The target is a DUF1214 domain-containing protein from Cytophagaceae, and the binder is a nanobody; residues in both are numbered sequentially along the chains shown.

Target sequence: MKTNPKSTKIWAIGLFFLIGVLAYPQDDNTDNEAIETSSETDQVAQWRQILSGTRLNYFHTYRSSTGGFTRVQKLDLCPQGFYNFYGEASFDMSGPKTESGTWSLQARSGSVQLVLTAENGQPGYFQLGMDNKQNILLGNRSYIPAKTGKYGPVCN

Starting nanobody: QVQLQESGGGLVQSGGSLRLSCAASRNTSSIYIMGWYRQAPGNQRELVASILGKNLTSYVDSVKGRFTISRDIAENTVYLQMNSLNPEDTAVYYCKGNSSSTSLRASYWGKGTQVTVSS

The predicted pose of the binder on its target:
């Protein structure tokens, strides 16, 4: 059975803008990397172990005396190789956004990128890292991983 | 509940070395990231080093090249090897772990161990 081109419509605009992530330009001057003994292959394997079967959770709440907003993102990275994204923001009148596709990892200049390939085949690239609160970074946005329970992924 | 206990602190002369250990009371496989923080008198607690999984590490710039974080998952222990110490490294050092298993923001802190670097 052939997929209809209409059923492969791009949701990528919402995902990429909601995550707000671009690969960070690496200054190749004298910046010292942390002392590491692992190869890029080992780093990819370690990230795969952490991310596979994991939901990355993002919650941001802004409050003021006159109002506020909430933004929620849930990214399920399933062991089968697919992902499901859900995003919503209280200020976004078009409602929640969803996107599905495949995920993979690739090495880039001593770091690892998460690659999300939407149903239309266009990839998104997100630098992986750790922030100063020990959360997982996708580019400049901080996510809290969960493997089980209320905040865990839904993977069949 | 995981309990974390630091050890290995003490008094050392400038240029010296110390190795801190952080032992966990139970298996830490559900703790996705562990690290070391420090707090000098009158200052905020600051991150020093983090380790994700087995060997994905990150350091604050002031300790790069001098400090090494490592983890022995089988022993439920995280280490901080501190070389070329200087008086500005004087602080209470705390171990922290973040869990991903049941609570979005579950973290565990040790009681701290004093490191004093004399000039």
């Amino acid at each position: 059975m052939k997929t209809n081109p209409k059923s492969t419509k791009i949701w990528a605009i919402g995902l990429f803008f909601l995550i707000g992530v671009l690969a960070y330009p690496q200054d190749d001057n004298t910046d010292n990397e942390a002392i590491e003994t692992s190869s890029e292959t080992d780093q990819v394997a370690q990230w795969r172990q952490i991310l596979s079967g994991t939901r990355l959770n993002y919650f941001h709440t802004y409050r003021s005396s006159t109002g506020g907003f909430t933004r929620v993102q849930k990214l399920d990275l399933c062991p089968q190789g697919f992902y499901n994204f859900y995003g919503e923001a209280s200020f976004d009148m078009s409602g929640p956004k969803t996107e599905s596709g495949t995920w993979s990892l690739q090495a880039r200049s001593g770091s690892v990128q998460l690659v999300l390939t939407a149903e239309n085949g266009q990839p998104g690239y997100f630098q992986l890292g750790m922030d100063n609160k020990q959360n997982i970074l996708l580019g400049n946005r901080s996510y809290i991983p969960a493997k089980t329970g209320k905040y865990g992924p839904v993977c069949n | 509940q995981v309990q974390l206990q630091e050890s290995g602190g003490g008094l050392v002369q400038s240029g010296g070395s110390l190795r801190l250990s952080c032992a966990a009371s139970r298996n830490t496989s559900s703790i996705y990231i562990m690290g070391w923080y420090r707090q000098a008198p009158g200052n905020q607690r600051e991150l020093v080093a983090s380790i994700l999984g087995k060997n994905l590490t990150s350091y604050v710039d002031s300790v790069k090249g001098r400090f090494t974080i490592s983890r022995d998952i089988a022993e439920n222990t995280v280490y901080l090897q501190m070389n070329s110490l200087n008086p500005e490294d004087t602080a209470v050092y705390y171990c922290k772990g973040n869990s991903s298993s049941t609570s979005l923001r579950a973290s565990y802190w040790g009681k701290g161990t004093q490191v004093t670097v004399s000039s």

Everything reported below, structures and outcomes alike, is computed from predicted complexes judged at the binding interface; nothing has been measured.

The first variant carries two substitutions in the nanobody, Gly53→Asn in the second binding loop (CDR2) and Lys96→Ser at the start of the third (CDR3). It is predicted to bind worse than the starting design, which therefore remains the template. Asn53 adds a polar side chain where there was none, while Ser96 removes a long, positively charged one. Neither the template nor the variant is placed on the target with any confidence, so contacts cannot explain the result, and the two changes cannot be told apart.

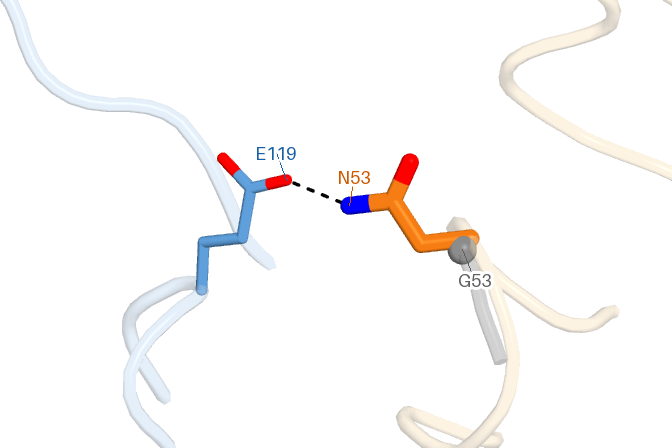
Close-up of Gly53→Asn, with the old binder laid onto the new pose, the old side chain in gray, the new one in orange and the target's Glu119 in blue. The close-ups each come from a single predicted structure, whose polar contacts are dashed; the text counts only contacts that most of the models share.

Next comes a single substitution in CDR2, Ser50→Asp. This variant ranks worse, and the template is unchanged. The edit exchanges a small, neutral hydroxyl side chain for a negatively charged one. With no trustworthy placement before or after, the model doesn't show what either residue would meet on the target, and the reason stays open.

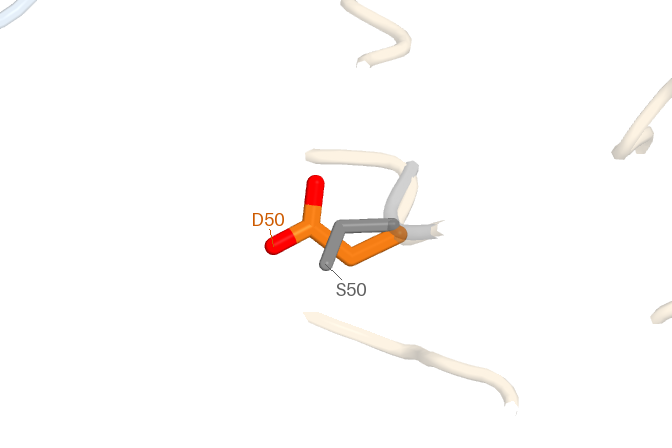
Close-up of Ser50→Asp, with the old binder laid onto the new pose and no target residue close enough to be drawn.

Two more CDR2 positions change together in the following variant: Ile51→Val, a slight trimming of a hydrophobic side chain, and Ser58→Arg, which brings in length and positive charge. Predicted affinity falls, so the starting design is still the template. The second edit is much the more drastic chemically, but that doesn't make it the cause. The binding pose remains uncertain on both sides of the comparison, and the pair was not separated.

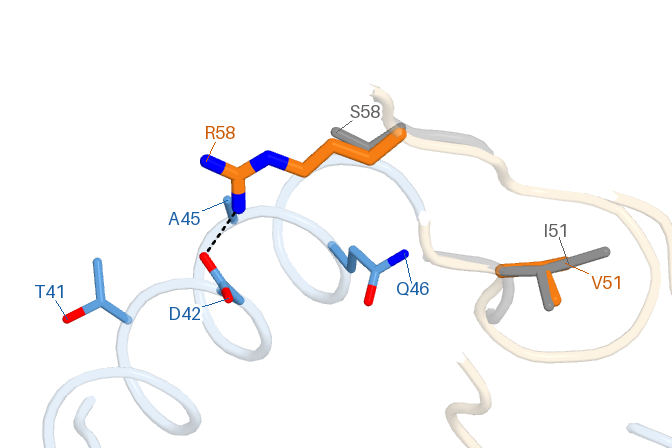
Close-up of Ile51→Val and Ser58→Arg, with the old binder laid onto the new pose, near the target's Thr41, Asp42, Ala45 and Gln46.

In CDR3, Asn98→Arg is made alone. The variant is superior by the score and becomes the new template. Asn98 had no reliably predicted contact; Arg98 lies against the target's Gln134, a polar residue on a strand. A plausible reading is that the longer side chain can reach a surface that asparagine cannot, and its polar, charged end is at ease beside an amide. Because this is the only edit, the predicted gain belongs to it.

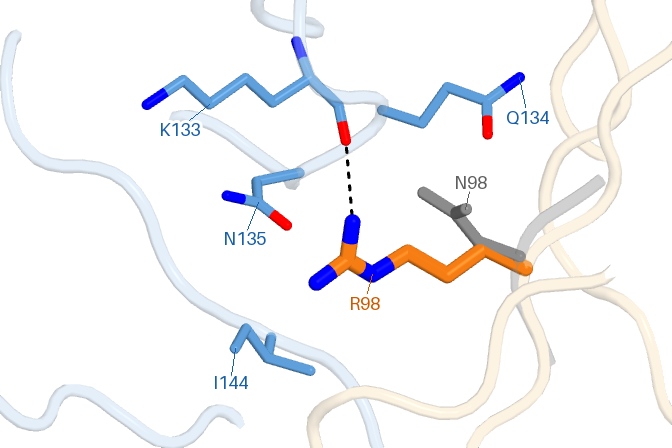
Close-up of Asn98→Arg, with the target's Lys133, Gln134, Asn135 and Ile144.

With Arg98 in place, the next variant combines Tyr32→Asn in the first binding loop (CDR1) with Ser50→Arg and Gly53→Asp in CDR2. It is predicted to bind far worse, and the template stands. In the template, Tyr32 rests against the target's Pro145 and Lys147, while Ser50 lightly meets Gln134 and Gly53 lightly meets Ile50. None of the three replacements has a dependable contact, because the predicted placement itself is lost. Giving up the broad aromatic ring of Tyr32 may well contribute, but the trial cannot divide the blame among the three.

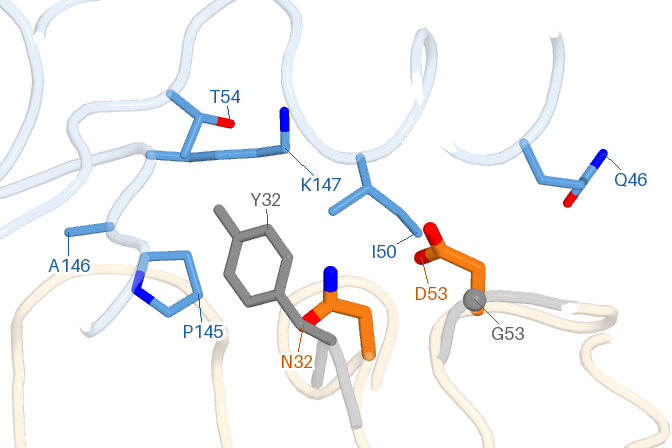
Close-up of Tyr32→Asn and Gly53→Asp, with the variant laid onto the earlier design's pose, near the target's Gln46, Ile50, Thr54, Pro145, Ala146 and Lys147.

Position 32 changes again in the next variant, as Tyr32→Ala, together with Leu104→Phe near the end of CDR3. Predicted affinity drops sharply, and Tyr32 and Leu104 both stay in the template. Leu104 is well buried there, against the target's Asn57, Ile144 and Tyr151. In the variant, neither new residue has a reliable position. Alanine takes away nearly all of the tyrosine side chain, whereas phenylalanine is bulkier than leucine and may not fit the same pocket. Either could matter; only the combined effect is known.

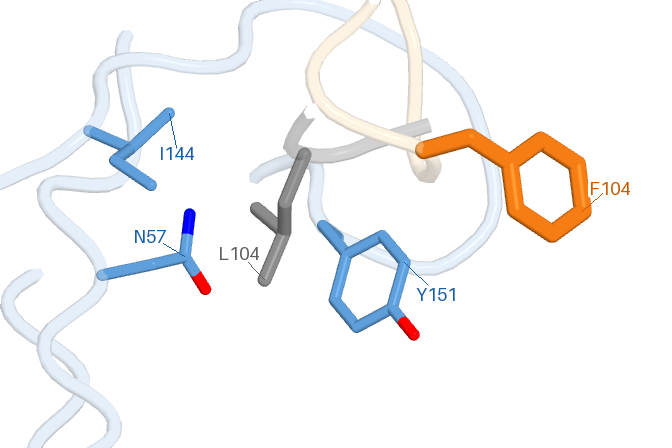
Close-up of Leu104→Phe, with the variant laid onto the earlier design's pose, near the target's Asn57, Ile144 and Tyr151.

A far gentler edit follows in CDR2: Leu56→Ile, alone. The variant ranks better, and Ile56 is carried forward. Both side chains sit against the same three helix residues of the target, Gln43, Gln46 and Trp47. Leucine and isoleucine are equally large and equally hydrophobic, differing only in where they branch, so a subtle matter of shape is the likeliest explanation. The list of contacts, being identical, doesn't reveal it.

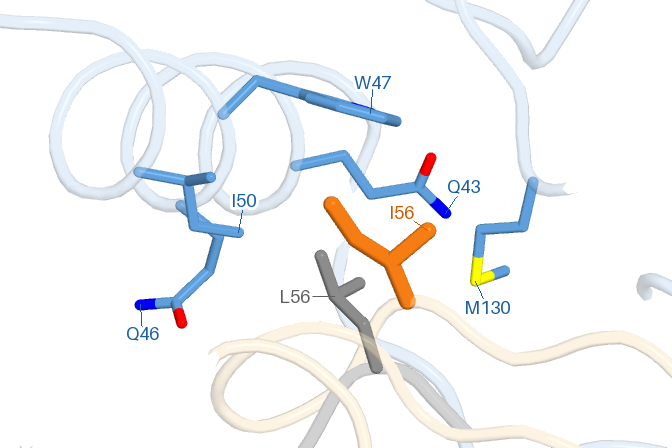
Close-up of Leu56→Ile, with the target's Gln43, Gln46, Trp47, Ile50 and Met130.

The next variant pairs Ile33→Tyr in CDR1 with Ser101→Glu in CDR3. It comes out inferior by the score, and the template is kept. Tyr33 still covers the target's Met130 and Gln134, as Ile33 did. Ser101 only grazes Ala146, Lys147 and Thr148, whereas Glu101 gains hydrogen bonds to Lys147 and Thr148, all of them made by its backbone rather than its acidic side chain. Lys96 also gains a hydrogen bond to Gln134. Against this, the binder's Tyr37 loses its hydrogen bond to the backbone of the target's Asn132, Leu47 moves off Asn132, and Tyr32 trades Ile136 for Met130. One reading is that the larger side chains disturb their surroundings by more than the new bonds repay.

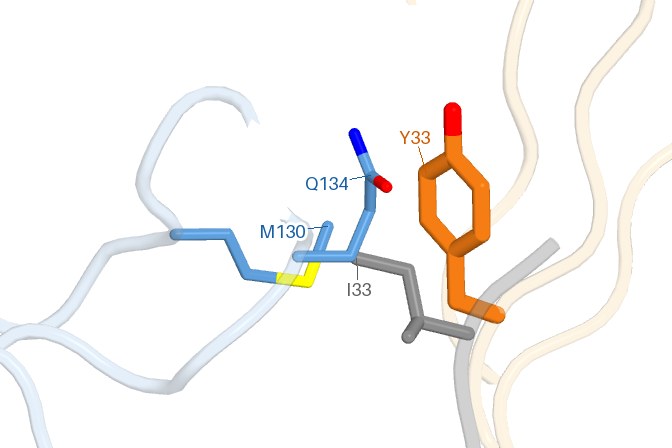
Close-up of Ile33→Tyr, with the target's Met130 and Gln134.

Ile33→Tyr returns alongside Gly35→Ala in CDR1 and Ile56→Val in CDR2. This variant ranks far worse, so the template doesn't change. Ile33 has its hold on Met130 and Gln134, Gly35 sits at the edge of Gln134, and Ile56 covers Gln43, Gln46 and Trp47. All of these contacts become unreliable in the variant. Valine is shorter than isoleucine and would fill less of the space beside Trp47, while the changes at 33 and 35 both add bulk. Any of these may play a part, and the trial doesn't say which.

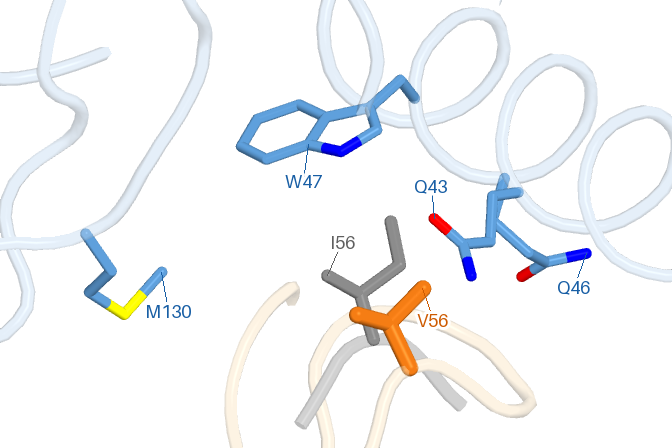
Close-up of Ile56→Val, with the target's Gln43, Gln46, Trp47 and Met130.

Three substitutions arrive together in the next variant: Ser58→Glu in CDR2, and Ser100→Ile and Thr102→Ser in CDR3. It is predicted to bind better, and all three enter the template. Ser100 touches the target's Pro145 and shares a backbone-to-backbone hydrogen bond with Lys147. Ile100 gives up that bond but spreads over Ile50, Pro145, Ala146 and Lys147. Glu58 settles against Met130, which Ser58 scarcely reached, and Ser102 keeps Thr148 while leaving Gly149. Nearby, the backbone of Met34 and the side chain of Ser50 each gain a hydrogen bond to Gln134, and Ser50 also meets Met130. Tyr32 loses its hydrogen bond to the backbone of Gln134 and its contacts with Ile136 and Pro145. The added hydrophobic surface at position 100 is a reasonable explanation, though the three edits share the credit.

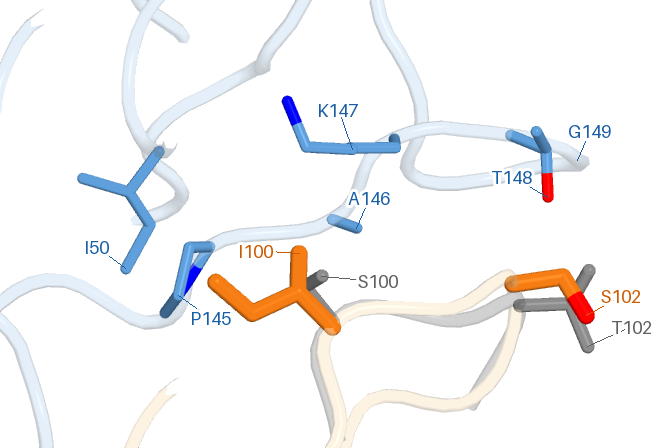
Close-up of Ser100→Ile and Thr102→Ser, with the target's Ile50, Pro145, Ala146, Lys147, Thr148 and Gly149.

Met34→Val, in CDR1, is tested on its own. Predicted affinity falls, and Met34 stays. The backbone of Met34 makes a hydrogen bond to the target's Gln134; Val34 loses it and only brushes that residue. The damage extends to neighbors: Ser50 loses its hydrogen bond to Gln134, Lys96 exchanges a side-chain bond to the backbone of Lys133 for a backbone bond to Gln134, and Ile100 pulls away from Ile50. Valine is hydrophobic too, but shorter, and the smaller side chain probably supports this part of the binder less well.

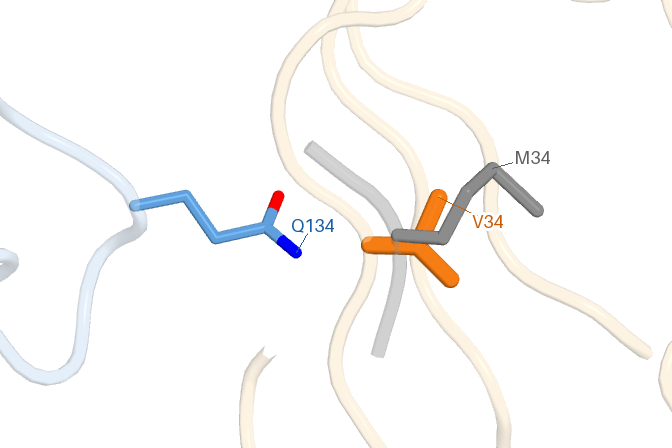
Close-up of Met34→Val, with the target's Gln134.

Back in CDR2, Ile56→Leu reverses an earlier substitution, now in a template that also carries Glu58, Ile100 and Ser102. The variant ranks worse, and Ile56 is retained. Once more the two side chains touch the same target residues, Gln43, Gln46 and Trp47, so the contacts don't account for the difference. Still, isoleucine is now preferred to leucine in two different settings, which supports the idea that branching shape matters against this helix.

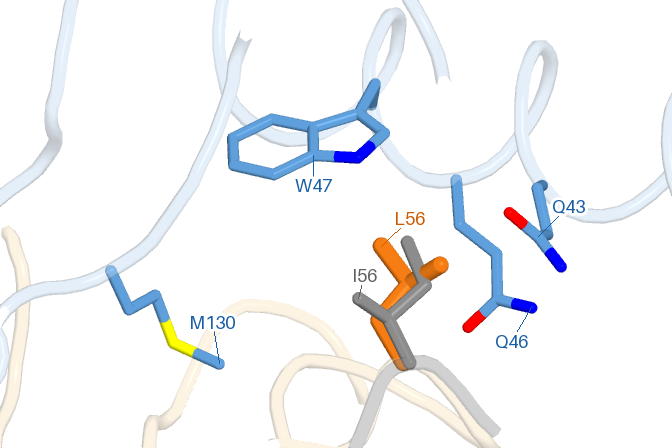
Close-up of Ile56→Leu, with the target's Gln43, Gln46, Trp47 and Met130.

Ile33→Pro in CDR1 and Leu52→Phe in CDR2 come as a pair. The result is a lower predicted affinity, and neither is kept. Pro33 holds on to the target's Gln134 but loses Met130. Phe52 keeps Ile50 and Met130 and reaches Ile136, yet gives up Trp47. Ser30 gains a hydrogen bond to Gln49, and Ile31 now touches that residue as well. In exchange, Glu58 leaves Met130, Lys96 loses its bond to the backbone of Lys133, and Ile100 loses Ile50. Proline is smaller and more rigid than isoleucine, and phenylalanine bulkier than leucine, so a poorer fit at either position is plausible.

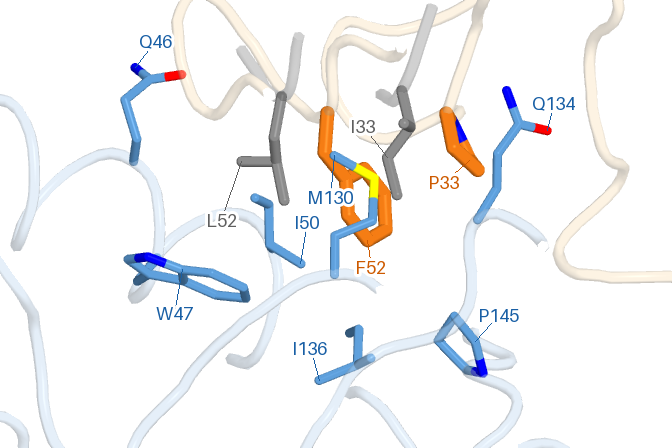
Close-up of Leu52→Phe and Ile33→Pro, with the target's Gln46, Trp47, Ile50, Met130, Gln134, Ile136 and Pro145.

Position 33 then changes alone, as Ile33→His. This variant is predicted to bind far worse, and Ile33 remains in the template. On paper the histidine looks well connected: it still lies against Met130 and Gln134, and it adds hydrogen bonds to Gln134 from both its backbone and its side chain. Tyr32 regains its bond to the backbone of Gln134 and its contact with Pro145, and Lys54 meets Gln46. The losses are the backbone bond from Met34 to Gln134 and both of Ser50's contacts, with Met130 and Gln134. A polar ring is probably a poorer partner for Met130 than an aliphatic side chain, but the contacts alone don't explain so large a fall.

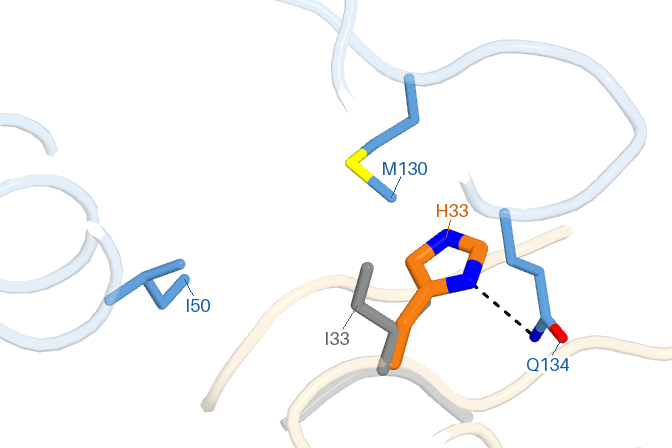
Close-up of Ile33→His, with the target's Ile50, Met130 and Gln134.

In CDR3, Ile100→Glu puts a charged residue where the template has a hydrophobic one. The variant is inferior by the score, and Ile100 is kept. Glu100 still lies against the target's Lys147 and forms a backbone-to-backbone hydrogen bond with it, but it abandons Ile50, Pro145 and Ala146. Tyr32 recovers contacts with Gln134, Ile136 and Pro145, while Met34 loses its backbone bond to Gln134. An acid beside a lysine is sensible chemistry, yet it appears not to make up for the lost hydrophobic contact.

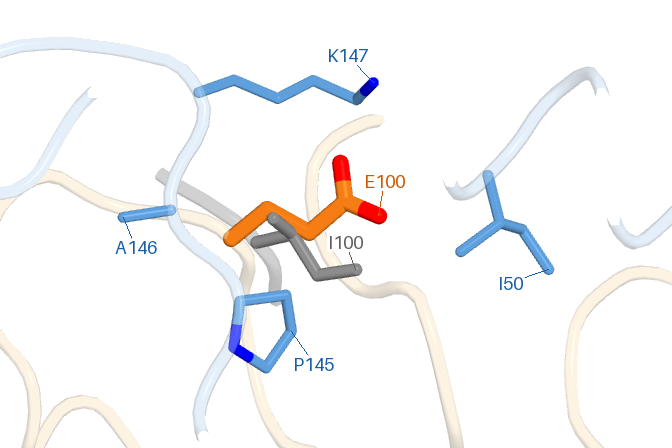
Close-up of Ile100→Glu, with the target's Ile50, Pro145, Ala146 and Lys147.

Gly35→Tyr, in CDR1, replaces the smallest residue with one of the largest. Predicted affinity falls steeply, and the glycine stays. Gly35 has only a marginal contact with the target's Gln134, so little direct binding was at stake. Tyr35 has no position that can be trusted. Sheer size is the simplest explanation: there may be no room here for an aromatic side chain.

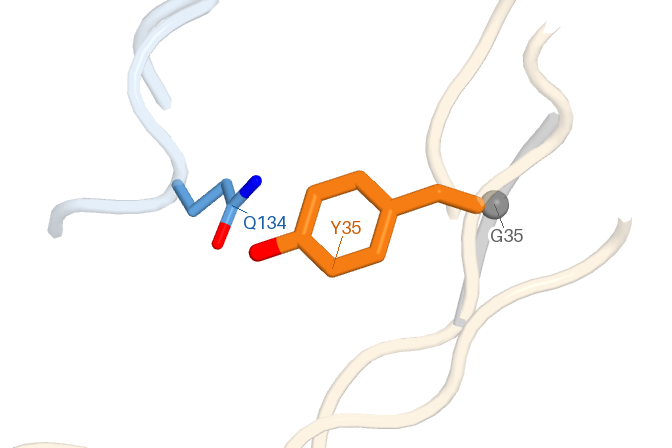
Close-up of Gly35→Tyr, with the target's Gln134.

Met34→Gln, another single edit in CDR1, keeps roughly the length of the side chain but makes it polar. The variant ranks far worse, leaving Met34 in place. The hydrogen bond from Met34 to the target's Gln134 comes from the backbone, which glutamine also has, yet no reliable contact survives. The likely problem is therefore the polar side chain itself, in a spot that seems to favor a hydrophobic one.

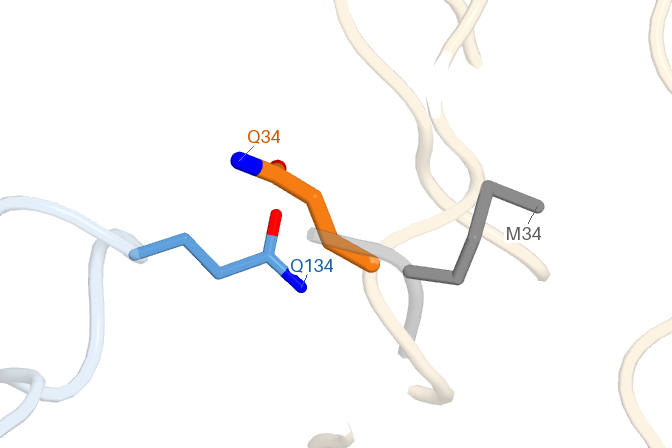
Close-up of Met34→Gln, with the variant laid onto the earlier design's pose, near the target's Gln134.

Two CDR2 substitutions, Gly53→Asp and Asn55→Ser, make up the next variant. It is superior by the score and replaces the template. Gly53 only skims the target's Gln46, whereas Asp53 lies firmly against it. Asn55 has a hydrogen bond to Asp42; Ser55 surrenders that and instead bonds to Gln46 through both its backbone and its side chain. Lys54 also comes to rest on Gln46, and Ser101 forms a backbone-to-backbone hydrogen bond with Lys147. Small polar side chains seem to suit the polar Gln46, though the two edits cannot be credited separately.

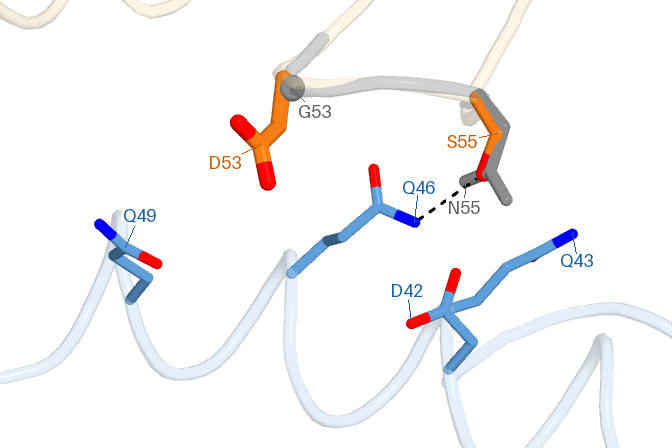
Close-up of Asn55→Ser and Gly53→Asp, with the target's Asp42, Gln43, Gln46 and Gln49.

That variant is the overall best, and it ranks far better than the starting design. It carries seven substitutions, Gly53→Asp, Asn55→Ser, Leu56→Ile, Ser58→Glu, Asn98→Arg, Ser100→Ile and Thr102→Ser, and its predicted interface is a confident one.

Final nanobody: QVQLQESGGGLVQSGGSLRLSCAASRNTSSIYIMGWYRQAPGNQRELVASILDKSITEYVDSVKGRFTISRDIAENTVYLQMNSLNPEDTAVYYCKGRSISSSLRASYWGKGTQVTVSS

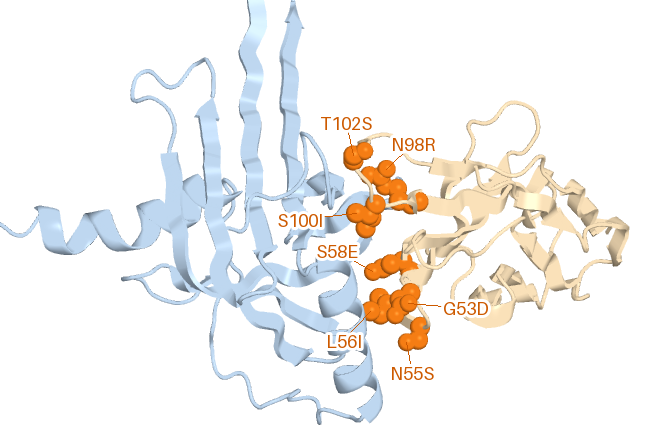
The whole final complex, with the target in pale blue, the binder in pale orange and the side chains that differ from the start shown as orange spheres.

What does this target want from a binder? The predictions favor hydrophobic side chains at the center of the contact. Ile33, Leu52 and Ile100 together cover the target's Ile50 and Met130, with Ile100 extending to Pro145 and Ala146. Position 100 is clearest, since glutamate alone there lowers the ranking. At 33, histidine alone is strongly disfavored, and tyrosine and proline fare badly in combinations. Ile56 is preferred to leucine against Gln43, Gln46 and Trp47. Leu104 fills a pocket formed by Phe59, Ile144 and Tyr151; phenylalanine there was tried only in a failing pair.

Around this core, the predictions favor polar groups that meet polar residues. Arg98 is a gain on its own, and in the final model it bonds to Asn135 and to the backbone of Gln134. Ser50 bonds to Gln134, and aspartate in its place ranks worse in the starting design. Asp53 and Ser55 suit Gln46 as a pair, although Asp53 also appeared in an earlier, failing combination. Glu58 arrived in a successful group, so its own share is unknown.

CDR1 leaves little freedom. The predictions favor methionine at 34 over valine and, more strongly, over glutamine, and they disfavor tyrosine in place of Gly35. Tyr32 is best left alone, since both variants that lost it fell sharply, though always with other changes. Above all, extra hydrogen bonds are not a reliable guide here: several variants gained them and still ranked worse when hydrophobic contacts or the arrangement of neighboring residues suffered.